Designing a minibinder for a Lachnospiraceae WYL domain-containing protein

The target is a WYL domain-containing protein from Lachnospiraceae.

Target sequence: MDGYRMDRTILSSKDMQMILEGLRSLDSVSGSRYYSQLMEKIQTGSSEFISGRDSMLIDLSSWYKGSLAPKIEVIQSAIENRRIIRFKYYAPSGESNRRVEPYYLVFQWSSWYVWGWCLERKDYRLFKLNRMDCVVETDRGFLRRDVPMPDLSNEKIFPGGMKVKALFTPNMKWRLVEEFGPNCFTETDDGRLLFSADYTDMENLVTWLMTFGAKVEVLEPEEVRDIIRRNAEEILKIYGGLGK

Starting binder: DDDDLELFDIRELERRTVFIYRSRRDRRDFVLEVRNRNGRIVLRLRFNLRRPDYRFSPGGHFVAIPQNRNGRDFIVLVDVERQFLFIFPLTRQ

Here is the predicted structure of the unmutated complex.
Amino acid sequence: MDGYRMDRTILSSKDMQMILEGLRSLDSVSGSRYYSQLMEKIQTGSSEFISGRDSMLIDLSSWYKGSLAPKIEVIQSAIENRRIIRFKYYAPSGESNRRVEPYYLVFQWSSWYVWGWCLERKDYRLFKLNRMDCVVETDRGFLRRDVPMPDLSNEKIFPGGMKVKALFTPNMKWRLVEEFGPNCFTETDDGRLLFSADYTDMENLVTWLMTFGAKVEVLEPEEVRDIIRRNAEEILKIYGGLGK
Amino acid sequence: DDDDLELFDIRELERRTVFIYRSRRDRRDFVLEVRNRNGRIVLRLRFNLRRPDYRFSPGGHFVAIPQNRNGRDFIVLVDVERQFLFIFPLTRQ
């Protein structure tokens, strides 16, 4: 073997903590102990991966956690057996039935996708598991393709990390502690709570922030502030606030 | 094909052998290939790196592959036992 060993340090301990937290959320979704066992192997192997304590990500999101485990198991079986999967897919543009050669299960934050060849589109696509229904492994096989890495340039699926800063009213402290622990904010001079976190899923971020109503003010980024403002204007229109 | 690839790195694990090949034609092109004890390919992934700065986890069960697209940085973590990819965007300091 004449391989060249890599530079040993390409990831920070914070990057490793993000990876570790992603792996932990996988066990919570799958309902199995497989990734807990892998986590133990990672932690036992070296402290080089993990050396600090940091606040965890806000992105805990899935109402379908229990329902995802069966889908993951079916898709993983189909990947291993090289069988086509069939499912109904719910997209913003409408419902469709899909047949896919599945190659990889892809996890980004709290979201699962399958990377596969879509027979209807004749192209590689990412399909979000939470948008699938009636997923079945068929008995039709396929020959493995030389599969490229998922297209990371797709900013709708893989946005770059964005830093969010927000001020919460003091009476939201209990909720922030419950969801993220006491280290997720600092107190300002006027008693408000300064929250800072990294997010990659704009829709989940905005949805979560909206649950606070007027008890949160987003400071950064401006794009999130604009979205919240527009959503509030649309909500006001529905309830007819201006005419009275 | 195989004639265009050279073995760049190898890691033997209890149930897997992990090969990393580098393209002779484009030195930024790599292939991660994982075989079981019978020699069957259980994972094969094409990727590119400007420098060969991937990293194995301490136990060897994951390969971290740094990626950059349009000025945005990511880590792709590959589970060498299964065809799972974990994609983590990195934020800038």
């Amino acid at each position: 073997m004449d391989g060249y060993r890599m530079d040993r340090t390409i990831l920070s301990s914070k990057d490793m903590q993000m990876i570790l937290e992603g792996l932990r959320s996988l066990d919570s979704v799958s309902g199995s102990r497989y990734y807990s066992q892998l986590m133990e192997k990672i932690q036992t192997g070296s402290s080089e991966f993990i050396s600090g304590r940091d606040s965890m990500l806000i992105d805990l999101s899935s109402w379908y956690k229990g329902s995802l485990a069966p889908k993951i198991e079916v898709i993983q079986s189909a990947i291993e057996n090289r069988r086509i999967i069939r499912f109904k897919y719910y997209a913003p543009s409408g419902e469709s039935n899909r047949r896919v050669e599945p190659y990889y299960l892809v996890f980004q934050w709290s979201s699962w996708y399958v990377w596969g060849w879509c027979l209807e589109r004749k192209d590689y696509r990412l399909f979000k598991l939470n948008r699938m229904d009636c997923v079945v492994e068929t008995d039709r096989g396929f020959l493995r393709r030389d599969v490229p890495m998922p297209d990371l340039s797709n900013e709708k699926i893989f946005p770059g990390g964005m830093k969010v800063k927000a001020l919460f009213t003091p009476n939201m402290k209990w909720r922030l502690v419950e969801e993220f622990g006491p280290n997720c904010f600092t107190e300002t001079d006027d008693g408000r709570l300064l929250f800072s976190a990294d997010y990659t899923d704009m829709e989940n971020l905005v949805t979560w922030l909206m649950t606070f109503g007027a008890k949160v003010e987003v400071l950064e980024p401006e794009e999130v502030r604009d979205i919240i403002r527009r959503n509030a204007e649309e909500i006001l229109k529905i309830y007819g606030g201006l005419g009275k | 094909d195989d004639d265009d690839l050279e073995l760049f790195d190898i890691r033997e694990l209890e149930r897997r052998t992990v090969f990393i090949y580098r393209s002779r034609r484009d030195r930024r092109d790599f292939v991660l290939e994982v075989r079981n004890r019978n020699g069957r390919i259980v994972l094969r992934l094409r990727f590119n790196l400007r420098r060969p700065d991937y990293r194995f986890s301490p136990g060897g069960h994951f390969v971290a592959i740094p990626q950059n697209r349009n000025g945005r940085d990511f880590i792709v973590l590959v589970d060498v036992e299964r065809q799972f990819l974990f994609i983590f965007p990195l934020t800038r300091q």

Every structure and outcome here is a computed prediction, and none has been measured.

Round 1. Is it true that changing the binder by R72->I/L90->K would leave binding unaffected?

Result: Yes, predicted binding is essentially unaffected. Binder R72 gives up a salt bridge to target E155 and hydrogen bonds to the target backbone, while isoleucine rests against target P159. K90 loses the leucine's contact with target D15. These interactions appear dispensable, and the starting design remains the baseline, the best design so far.

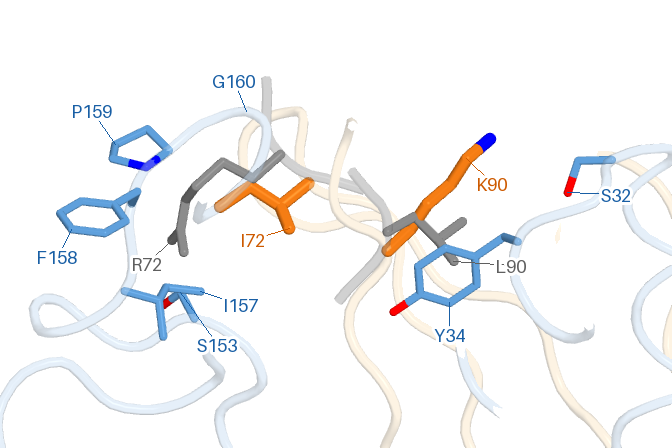
R72->I/L90->K with target residues including Y34, F158 and P159; old side chains are gray, new ones orange and target residues blue. The close-ups each come from a single predicted structure, whose polar contacts are dashed; the discussion ignores those that don't recur across predictions.

Round 2. I need a binder at least as good as the baseline. Does Y54->F/R55->V clear that bar?

Result: No, it is predicted to fall short. Binder loop residue R55 lies against target I10 and pairs with target E48, and valine does neither. Position 54 loses only faint contacts, so the missing arginine is a plausible, though unisolated, cause.

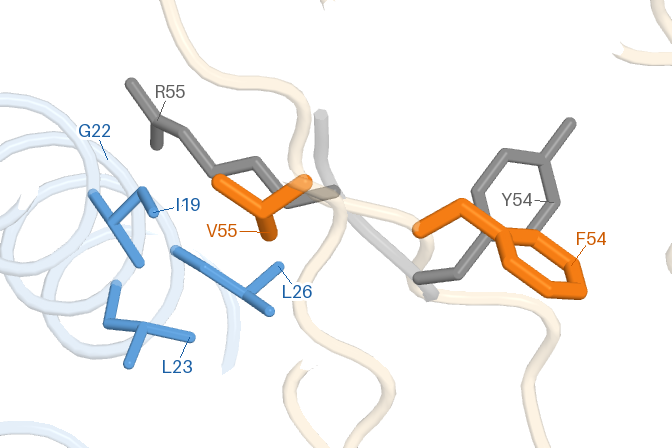
Y54->F/R55->V, with the old binder laid onto the new pose, and target I19, G22, L23 and L26.

Round 3. Would L45->R/F47->L help or hurt the interaction?

Result: Hurt, and badly, in the prediction. On binder strand 4, L45 sits against target Y104 and M149, and F47 grazes the latter. A charge may suit this hydrophobic patch poorly, but the variant cannot be placed reliably, so its contacts are unknown.

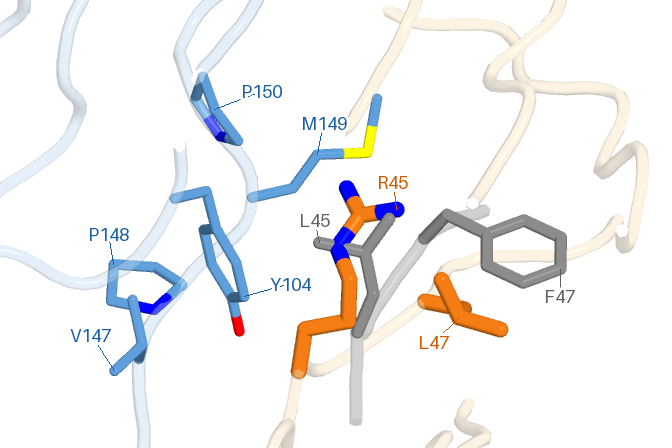
L45->R/F47->L with target Y104 and V147 through P150.

Round 4. Would P66->F/L77->Y leave binding as it is?

Result: Yes, modelled binding hardly moves. The binder shifts, but its Y77 meets target I19 as leucine does, and position 66 loses only a glancing contact with target I10. The larger rings seem tolerated but are not kept.

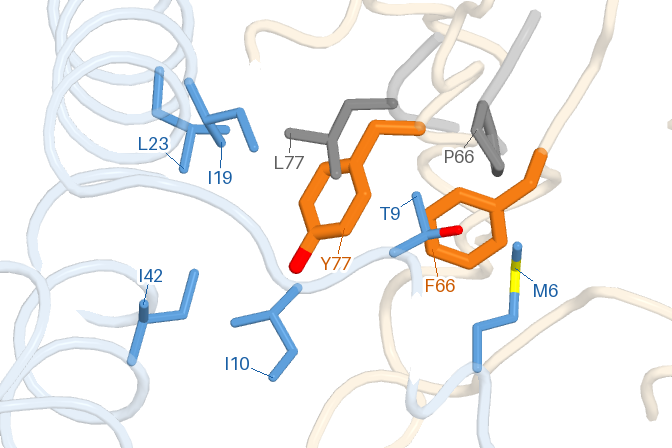
P66->F/L77->Y with target residues including I10, I19 and L23.

Round 5. Is D9->L/R82->M at least as good as the baseline?

Result: Yes, it is predicted to match it. Binder position 9 has no lasting target contact in either form. In a shifted pose, binder M82 still lies against target Y34 and makes a backbone hydrogen bond with target Q76, suggesting that the arginine's charge is unnecessary.

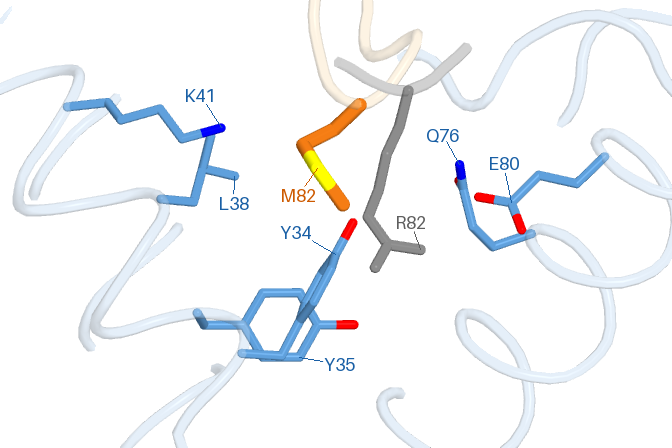
R82->M with target residues including Y34, Q76 and E80.

Round 6. Would I65->L/E81->L help or hurt?

Result: Neither, really, as computed. Binder position 65 only brushes target M149 with either side chain, and position 81 loses a marginal touch on target Y34. Both seem peripheral, although the pose moves.

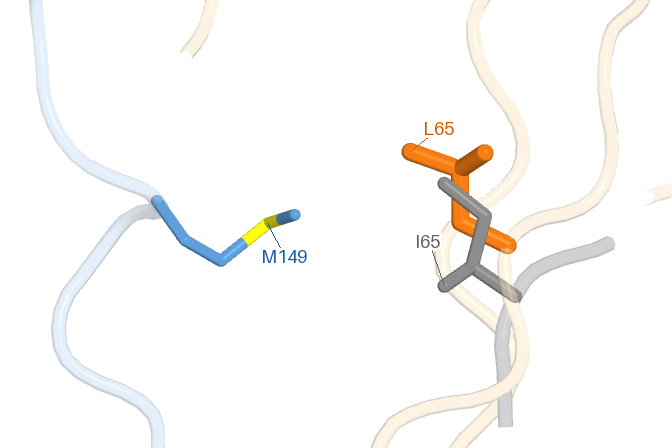
I65->L with target M149.

Round 7. Is it true that L43->R/A64->I would leave binding unaffected?

Result: No, predicted binding rises, and this becomes the baseline. Binder R43 keeps the leucine's contact with target Y104, while position 64 trades faint contacts with target I10 and L11 for one with M6. As the binder resettles, its Q83 leaves target Y104 and hydrogen-bonds to the backbone of target Q76. The new pose may explain the gain, but neither change can be credited alone.

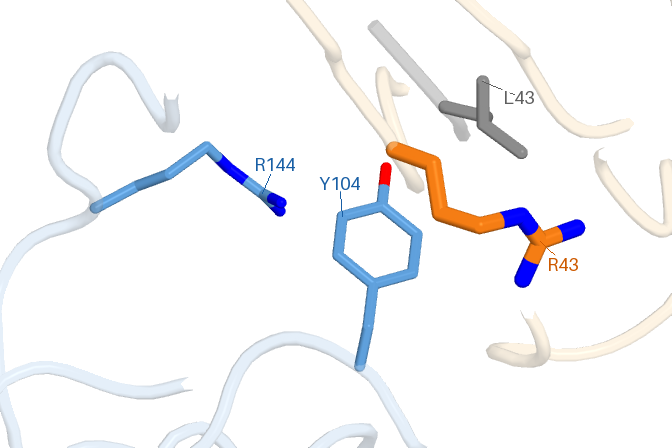
L43->R with target Y104 and R144.

Round 8. I need to equal the baseline or beat it. Does R55->L/F86->M do so?

Result: No, its predicted binding is weaker. On binder strand 7, F86 nestles among target L23, Y35, F107 and W112. Methionine retains only F107 of these and reaches toward target L11 and W63. An aromatic ring probably fits this cluster better, though binder position 55 also changes partners, from a light touch on target R8 to packing against L26.

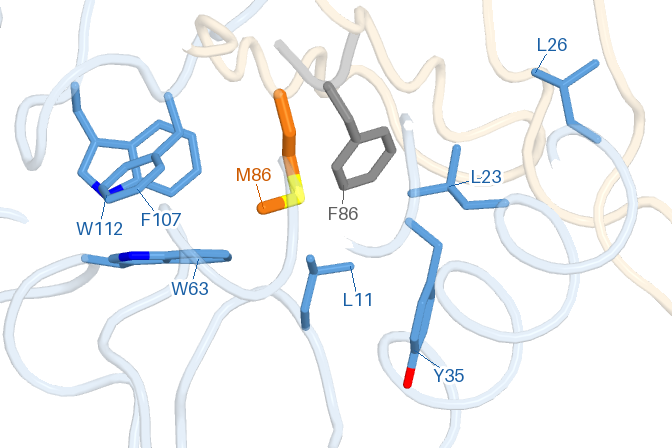
F86->M with target residues including L23, Y35, F107 and W112.

Round 9. Would V76->I/D79->E help or hurt the interaction?

Result: Hurt, according to the prediction. Binder position 76 keeps its contact with target M149. Binder D79, however, loses its hydrogen bond to target Y35, and the longer glutamate lands near target D15, where like charges probably repel.

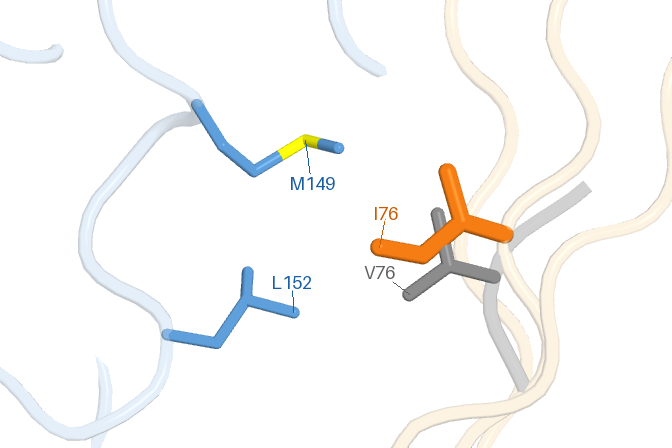
V76->I with target M149 and L152.

Round 10. Would binding stay the same after R43->E/Q83->H?

Result: No, binding is expected to rise, and both changes enter the baseline. Binder E43 adds a hydrogen bond to its packing with target Y104. Binder H83 hydrogen-bonds to target E80 instead of the Q76 backbone, while staying against target I79 and paired with the L105 backbone. Either new polar contact could contribute.

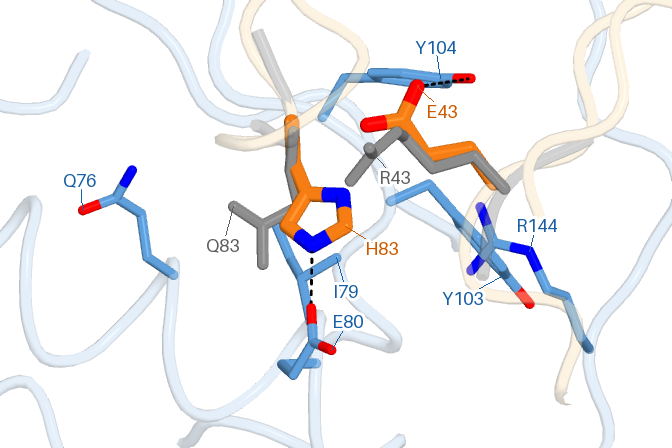
R43->E/Q83->H with target residues including I79, E80 and Y104.

Round 11. Does L45->Q/F88->M clear the bar set by the baseline?

Result: No, it is predicted to fall far short. Binder Q45 stays beside target Y104 and M149 but loses V147. Binder F88 covers M18, I19 and G22 on a target helix, whereas methionine leaves G22 for D15. The pose shifts, and binder R46 loses its backbone pairing with target M149. Both added polarity and the loss of a flat ring may be costly.

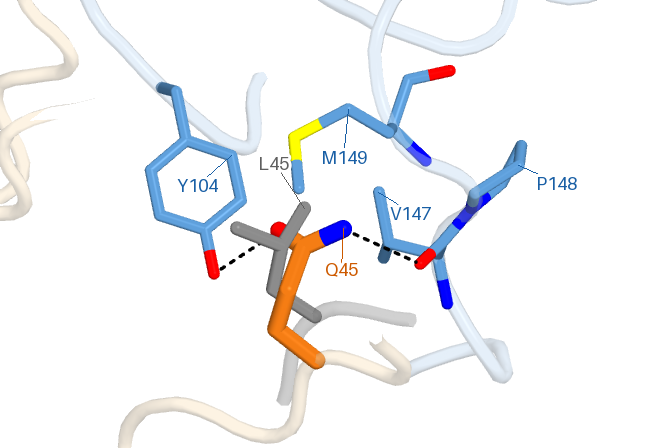
L45->Q with target Y104, V147, P148 and M149.

Round 12. Would E43->Q/I64->A help or hurt?

Result: Neither, in the model, so the baseline stands. Binder Q43 preserves the hydrogen bond and packing with target Y104, suggesting that a negative charge is not required. Shrinking binder I64 removes only a slight contact with target M6.

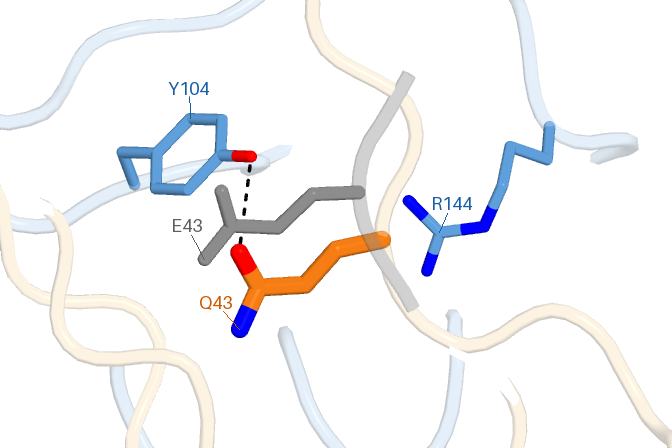
E43->Q with target Y104 and R144.

Round 13. Is it true that F8->S/R46->M would make no difference to binding?

Result: Yes, essentially none is predicted. Binder position 8 has no stable target contact before or after. Binder M46, like arginine, rests on target D146 and P148 and pairs with the backbone of V147 and M149. Such main-chain bonds can survive a side-chain swap, which may explain the tolerance.

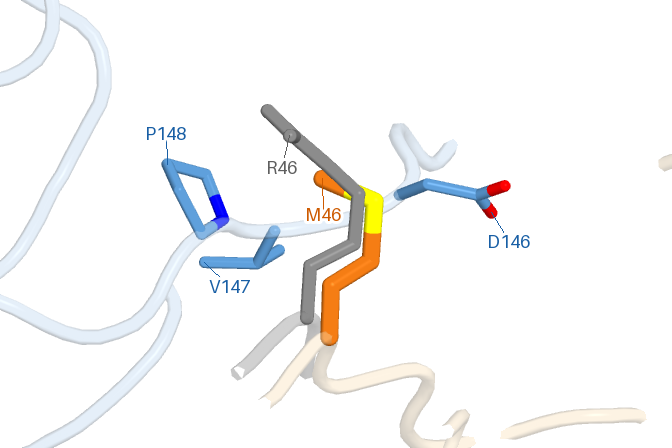
R46->M with target D146, V147 and P148.

Round 14. I need a binder no worse than the baseline. Does R55->S/F86->R qualify?

Result: No, computed binding is much weaker. Binder F86 now lies among target L26, F107 and W112, whereas arginine merely skims I10 and F107. The binder shifts, and new hydrogen bonds from its S55 to the target G22 backbone and its D53 to target Y35 do not compensate. As in round 8, losing the ring is the likely cause, but again position 55 changes too.

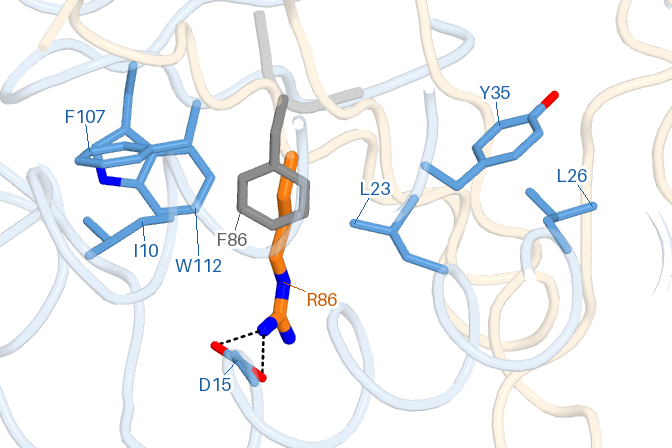
F86->R with target residues including I10, L26, F107 and W112.

Round 15. Would L45->T/F84->Y help or hurt the interaction?

Result: It is predicted to hurt. Binder T45 gains a hydrogen bond to target Y104 but loses V147. Binder Y84 hydrogen-bonds to target Q76 but gives up packing with Y35 and I72. The new bonds apparently do not repay the lost hydrophobic contact.

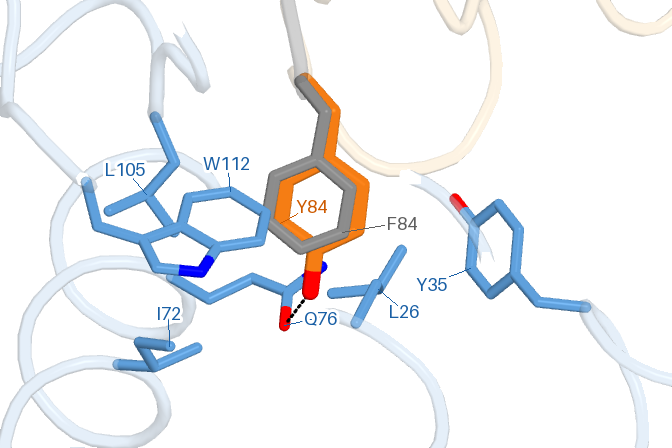
F84->Y with target residues including Y35, I72, Q76 and W112.

Round 16. Would Q67->S/F74->H leave binding unaffected?

Result: Yes, predicted binding is about level. Binder S67 no longer reaches target M149 and L152, and binder H74 only grazes L152. In the shifted pose, binder D53, F62 and I64 meet target L26, L11 and I19 respectively, perhaps offsetting the losses.

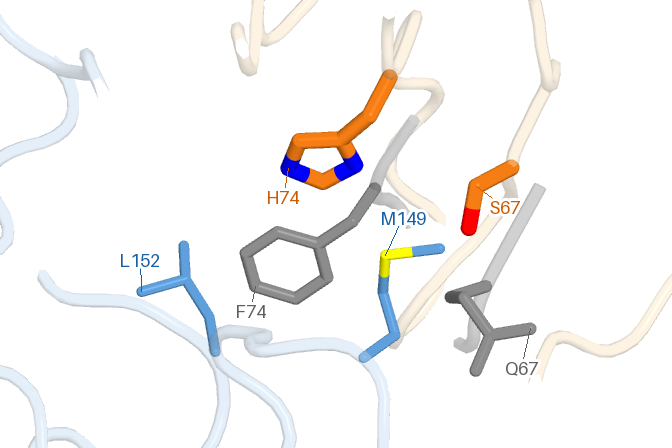
Q67->S/F74->H with target M149 and L152.

Round 17. Does E43->L/F74->I measure up to the baseline?

Result: No, it is predicted to miss by a wide margin. Binder L43 touches target Y104 but cannot hydrogen-bond through its side chain, while binder I74 retains target L152. The pose moves, separating binder R46 from target D146 and binder Q67 from target L152. A preference for a polar residue at 43 would fit rounds 7, 10 and 12, though I74 may share the blame.

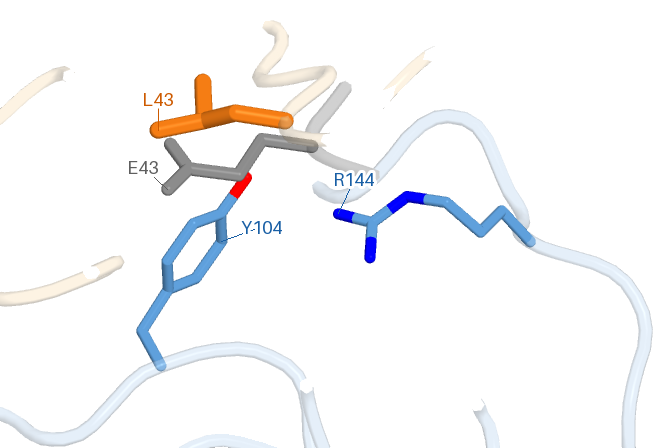
E43->L with target Y104 and R144.

Round 18. Would F84->Y/L85->I help or hurt?

Result: Neither, really, as modelled. Binder I85 preserves the packing with target Y104, V106 and P150 and the backbone pairing with L105 and F107. Binder Y84 keeps target L105 and W112 and trades its other contacts for I10. This tolerance points toward L45->T as the trouble in round 15, although the tyrosine sits differently there.

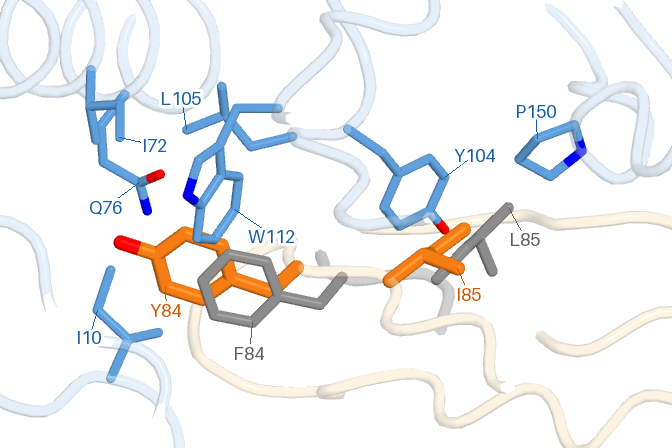
F84->Y/L85->I with target residues including Y104, L105, W112 and P150.

The best design overall comes from round 10 and is predicted to bind far better than the start. It carries forward only the changes from rounds 7 and 10, which amount to L43->E/A64->I/Q83->H.

Final binder: DDDDLELFDIRELERRTVFIYRSRRDRRDFVLEVRNRNGRIVERLRFNLRRPDYRFSPGGHFVIIPQNRNGRDFIVLVDVERHFLFIFPLTRQ

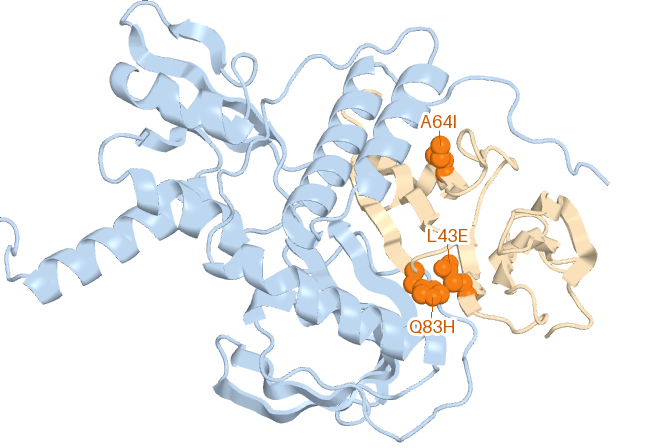
The final complex, with the target pale blue, the binder pale orange and side chains that differ from the start as orange spheres.

The predictions favor a binder that pairs backbones with two stretches of the target: strand 7 with target L105 and F107, and strand 4 with target V147 and M149. Hydrophobic side chains surround these pairings. Binder 84 and 86 suit aromatic rings beside target L26 and W112, with phenylalanine the safest choice. Binder 85 accepts leucine or isoleucine, and binder F88 covers the target helix around G22. Binder 45 favors leucine against target Y104, V147 and M149.

Among polar contacts, the predictions favor glutamate or glutamine at binder 43 for target Y104, histidine at 83 for target E80, and aspartate at 79 for target Y35. They argue against polar or charged residues at binder 45, removing the rings at 86 and 88, returning to leucine at 43, and placing an acid near target D15. Every variant replacing binder R55 also fares worse, though it has no steady contact in the final design. Because the changes come in pairs, each of these single-position preferences remains an inference.